A leucine in a loop of the high-potential iron-sulfur protein, with an alanine on one side and two aromatic residues on the other, marks the site where this nanobody is modelled to sit. Every structure and every change in binding described here is computed, not measured.

The target sequence is: MPPISRRRLIQIAPLLCAGLANAQSQALLQEDDDEAKATGYHADAAKVDKAKFPKYAAGQTCANCQLYAPDGNKPSGGCALFYGKDVLAKGWCNAWEKKA

The starting nanobody is: DVQLVESGGGLVQAGGSLRLSCAASGFTFGTIAQYWGRQAPGKGREWVSGIINRIGFIAYASSVKGRFTISRDNAKNTLYLQMNNLKPEDTALYYCAKAPDEGGSNPFRGGLHYWGQGTQVTVSS

Residues are numbered sequentially along each chain, not by an antibody scheme. All mutations are in the binder, and each mutant is compared with its parent, the best design so far.

The first mutation is R to K at position 109 in CDR3, where the arginine rests against target D71 and forms salt bridges with D71 and D86. Predicted binding is about the same, so the parent stays. The lysine keeps only the D71 bridge and sits near the target's positive K74, while binder S62 gains a hydrogen bond to target D34, perhaps in compensation.

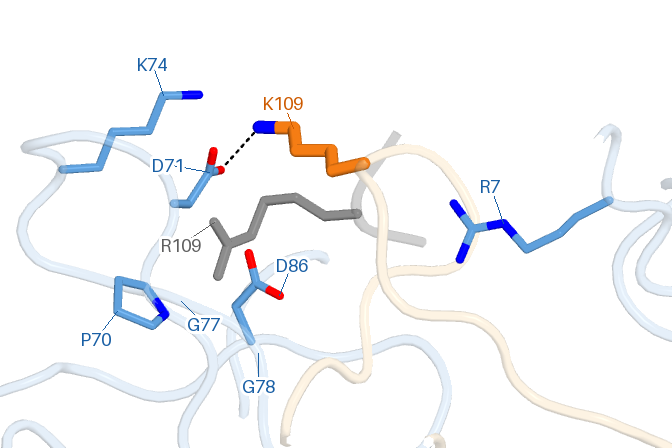
R to K at position 109, with the old side chain gray, the new one orange, and target residues including D71, K74 and D86 blue. In every panel, a dashed line is a polar contact in that particular model; some don't hold up in repeat predictions, and the text doesn't count them.

In CDR1, A to L at position 33 enlarges a residue that touches target L81. The modelled interaction hardly changes, and alanine stays. The leucine reaches the same partner while binder I52 loses target L67, so the extra bulk seems to buy nothing.

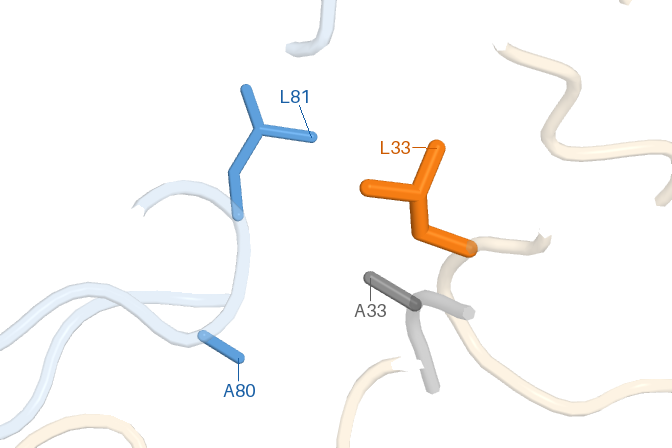
A to L at position 33, beside target A80 and L81.

Next door, I to L at position 32 reshapes a side chain that only grazes target L67 and A80. This is predicted to improve binding, and the mutant becomes the parent. L32 settles against target Q66, L67 and A80, probably because branching farther from the backbone suits this patch.

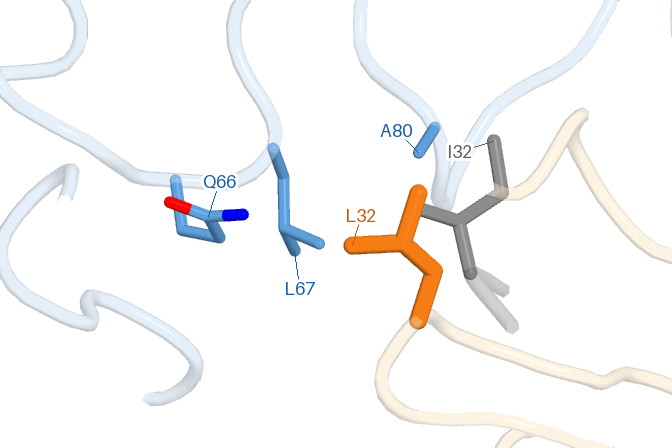
I to L at position 32, with target Q66, L67 and A80.

In CDR2, I to Y at position 52 and I to K at position 55 replace residues lying against target L67 and E97, respectively. The mutant is expected to be a much weaker binder. It has no reliable pose to inspect. Tyrosine may crowd the interface, but neither mutation can be singled out.

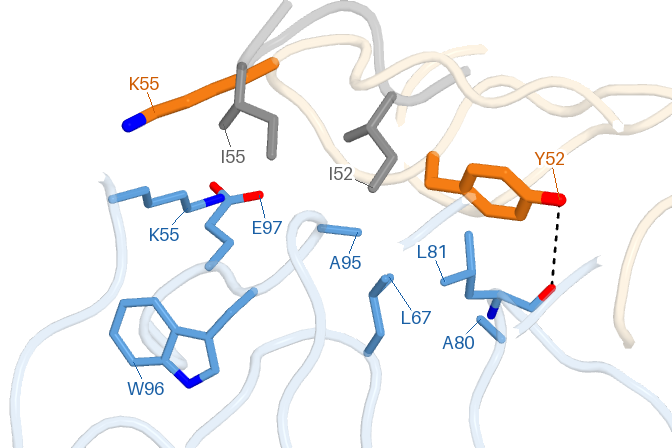
I to Y at position 52 and I to K at position 55, with target L67, L81, A95 and E97.

L to S at position 32 comes with R to Y at position 54 in CDR2. The leucine touches target Q66, L67 and A80, and the arginine pairs with target E97. The modelled interaction gets far weaker. Again the binder cannot be placed with confidence, plausibly because it gives up both a hydrophobic contact and a salt bridge.

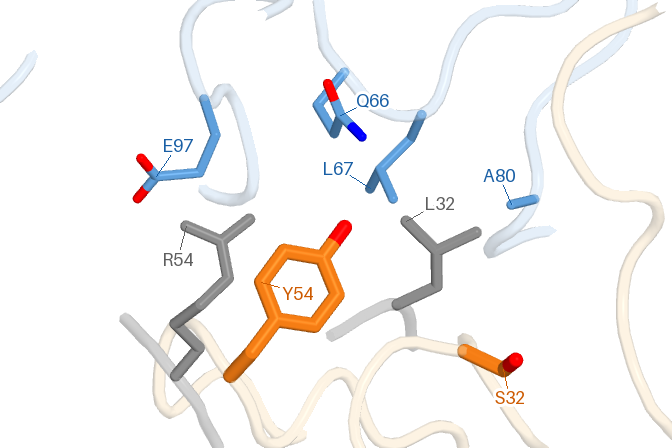
L to S at position 32 and R to Y at position 54, with target Q66, L67, A80 and E97.

G to R at position 30 adds a charge to CDR1 where glycine makes no lasting contact. Predicted binding is essentially unchanged, and the parent stays. The arginine finds no steady partner either.

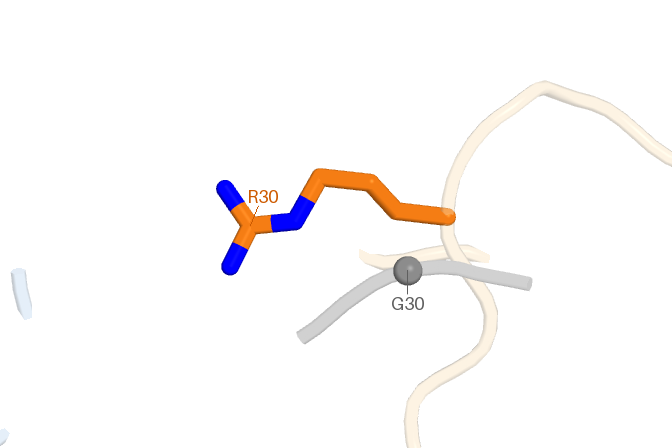
G to R at position 30, with no target residue near enough to draw.

L to Y at position 32 puts a ring where leucine meets target Q66, L67 and A80. This is predicted to impair binding severely. Y32 holds none of those contacts, and binder A33 and Y35 both lose target L81. The ring is probably too large and displaces its neighbours.

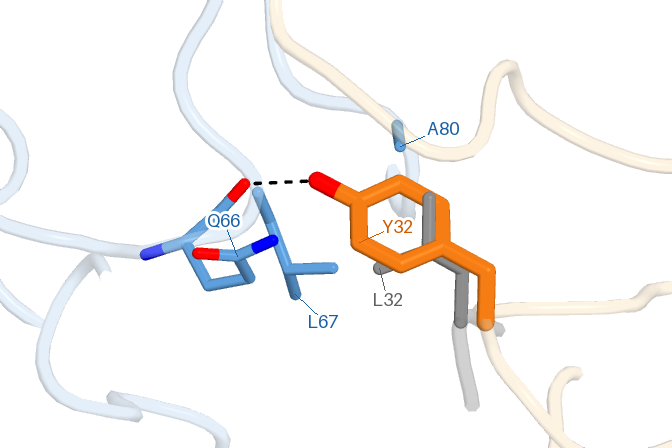
L to Y at position 32, with target Q66, L67 and A80.

F to Q at position 57 replaces a CDR2 ring lying on target T39, N94 and A95. A much weaker binder is expected. No dependable pose emerges, suggesting that a flexible, polar amide cannot stand in for that broad nonpolar face.

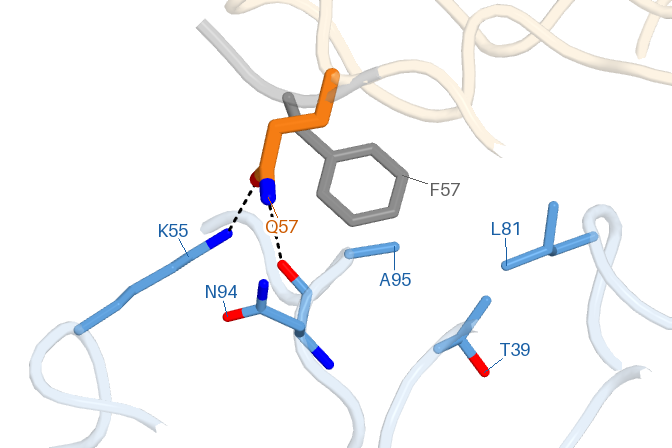
F to Q at position 57, with target T39, L81, N94 and A95.

A to I at position 33 and Y to W at position 35 enlarge two CDR1 residues on target L81, the tyrosine also touching target Y83. The modelled interaction gets weaker. I33 adds target A80 and binder I52 gains L81, but W35 keeps only Y83. Binder W47 loses its hydrogen bond to the L81 backbone, and binder A99 leaves A80. Together the larger residues may overfill this space.

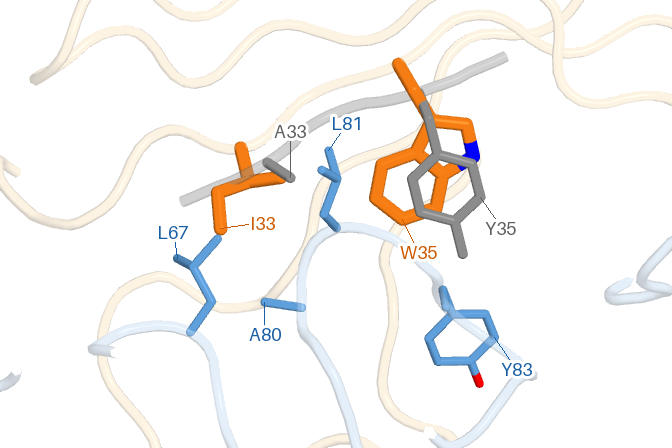
A to I at position 33 and Y to W at position 35, with target A80, L81 and Y83.

R to K at position 54 changes the group that forms the salt bridge to target E97. The mutation is predicted to impair binding greatly. The pose shifts, yet lysine still pairs with E97 and also lies against it, so the contacts do not explain the loss.

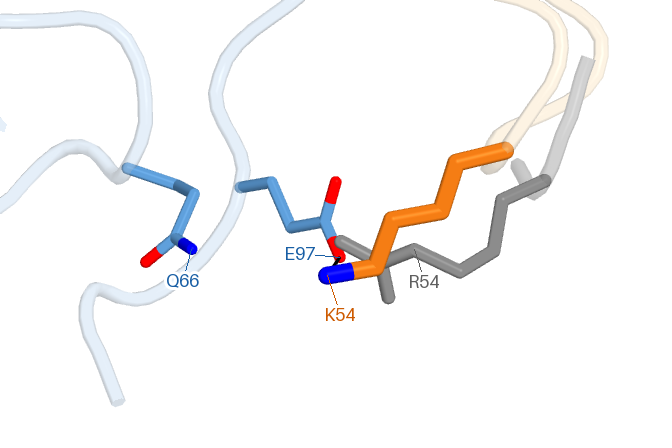
R to K at position 54, with target Q66 and E97.

The next mutant combines L to F at position 32 with three CDR3 mutations: N to H at position 106, R to L at position 109 and L to D at position 112. In the parent, L32 occupies its patch, N106 brushes target A69 and P70, R109 bridges to target D71 and D86, and L112 has no steady partner. The modelled interaction gets much weaker. H106 hydrogen-bonds to target D86 and binder I52 gains target L81, but F32, L109 and D112 make no lasting contact. F32 echoes the tyrosine result, although its share is not isolated.

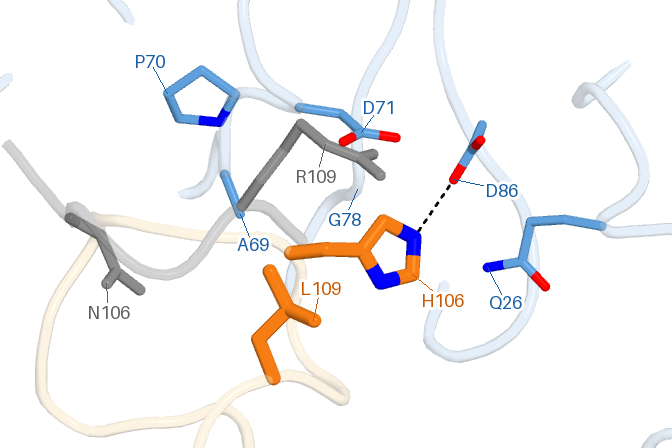
R to L at position 109 and N to H at position 106, with the old binder laid onto the new pose near target A69, P70, D71 and D86.

G to R at position 30 returns alongside P to V at position 100 in CDR3. Neither old residue holds the target steadily. This mutant is expected to be a much stronger binder, and both mutations are carried forward. The new residues also lack steady contacts, but the pose shifts: binder W47 gains target F82, binder I52 gains target L81, and binder R109 loses its bridge to target D71. Since R30 alone made little difference, V100 is implicated, by itself or with R30. Removing proline may let CDR3 settle differently.

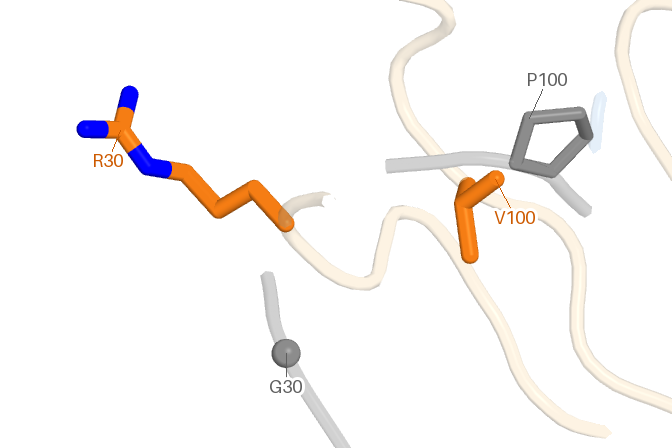
G to R at position 30 and P to V at position 100, with the old binder laid onto the new pose and no target residue within drawing range.

F to R at position 108 and L to I at position 112 alter two CDR3 residues without regular partners. Predicted binding stays level, and neither is kept. R108 forms a salt bridge with target D86, perhaps repaying only the cost of shedding water, while I112 remains free.

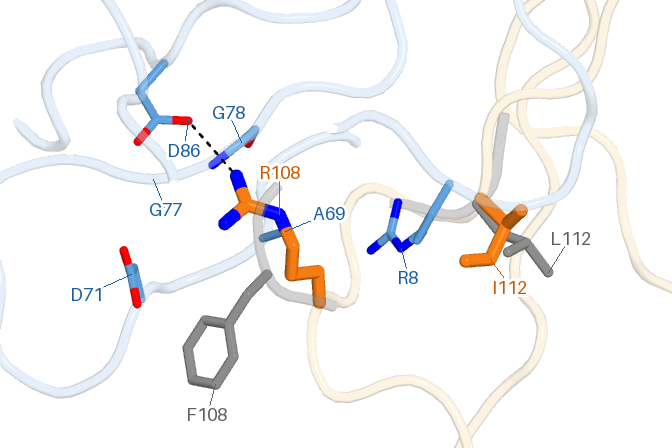
F to R at position 108 and L to I at position 112, with the old binder laid onto the new pose near target R8, D71 and D86.

H to M at position 113 replaces a CDR3 ring resting on target A80 and Y83. This is predicted to impair binding. Methionine keeps only Y83, and binder W47 loses target F82, although binder Y35 and F57 gain target Y83 and L81, respectively. The compact ring may fit better than a flexible chain.

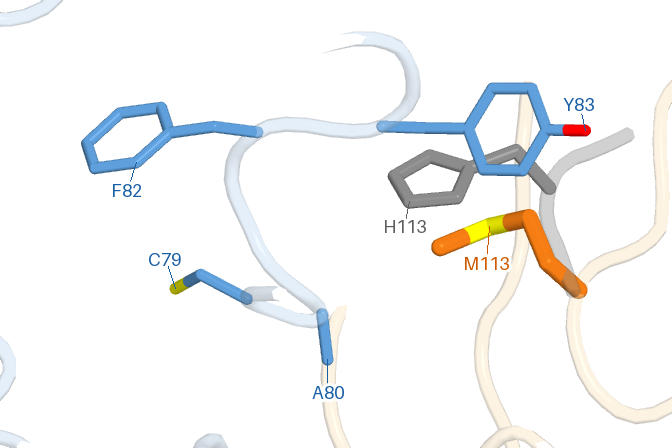
H to M at position 113, with target C79, A80, F82 and Y83.

F to D at position 29 in CDR1 is joined in CDR3 by P to W at position 107, G to I at position 111 and L to Y at position 112. P107 grazes target P70, and the others have no steady contact. The modelled interaction gets stronger, making this mutant the parent. W107 lies on target G72 and N73, with a hydrogen bond between its backbone and that of G72. I111 covers target A69 and A80, Y112 reaches target I4 and S5, and D29 stays free. Binder R109 gains hydrogen bonds to the target backbone at Q66 and Y68, while binder W47 loses target F82. The broader CDR3 footprint probably helps, but no single mutation can be credited.

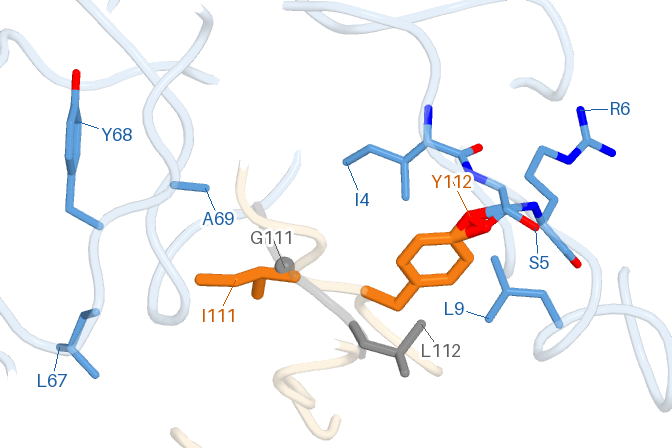
L to Y at position 112 and G to I at position 111, with target I4, S5, L67 and A69.

Another mutant combines L to M at position 32, Y to T at position 35, R to M at position 109 and Y to W at position 114 in CDR3. Beforehand, L32 touches target Q66 and A80, Y35 touches target L81, and Y114 skims target R8. R109 makes its backbone hydrogen bonds and lies along target A69, P70 and K99. A weaker binder is expected. M32 keeps its patch and adds target L67, but T35 and W114 scarcely reach the target, and M109 disengages. Binder W107 loses its hydrogen bond, and binder W47 trades packing on target A38 and T39 for L81. The lost hydrogen bonds and tyrosine ring may both contribute.

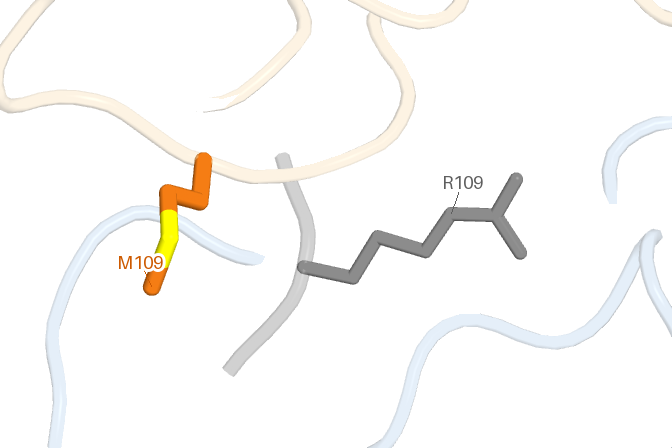
R to M at position 109, with the old binder laid onto the new pose and no target residue close enough to show.

The best design overall carries D29, R30, L32, V100, W107, I111 and Y112. Its interface is modelled with confidence, and it is expected to be a much stronger binder than the starting nanobody.

Its sequence is: DVQLVESGGGLVQAGGSLRLSCAASGFTDRTLAQYWGRQAPGKGREWVSGIINRIGFIAYASSVKGRFTISRDNAKNTLYLQMNNLKPEDTALYYCAKAVDEGGSNWFRGIYHYWGQGTQVTVSS

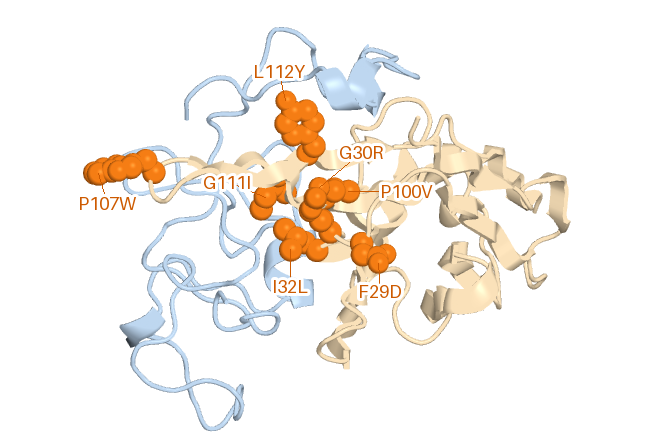
The final complex, with the target pale blue, the binder pale orange and side chains that differ from the start as orange spheres.

The predictions favor a closely fitted, largely nonpolar surface over target L67, A80, L81 and Y83. On the binder, that means leucine at 32, small A33 beside aromatic Y35, aliphatic I52, the H113 ring, and framework W47 and W115. In CDR2, they favor phenylalanine at 57 against target T39, N94 and A95, and specifically arginine at 54 opposite target E97. In CDR3, they favor valine over proline at 100, tested only with R30, and W107, I111 and Y112 as a group, with R109 reaching the target backbone.

They argue against an aromatic ring at binder position 32, enlarging 33 and 35 together, lysine at 54, glutamine at 57 and methionine at 113. An added salt bridge to target D86 brings no evident predicted gain, so close fit and loop shape appear to be the better guides here.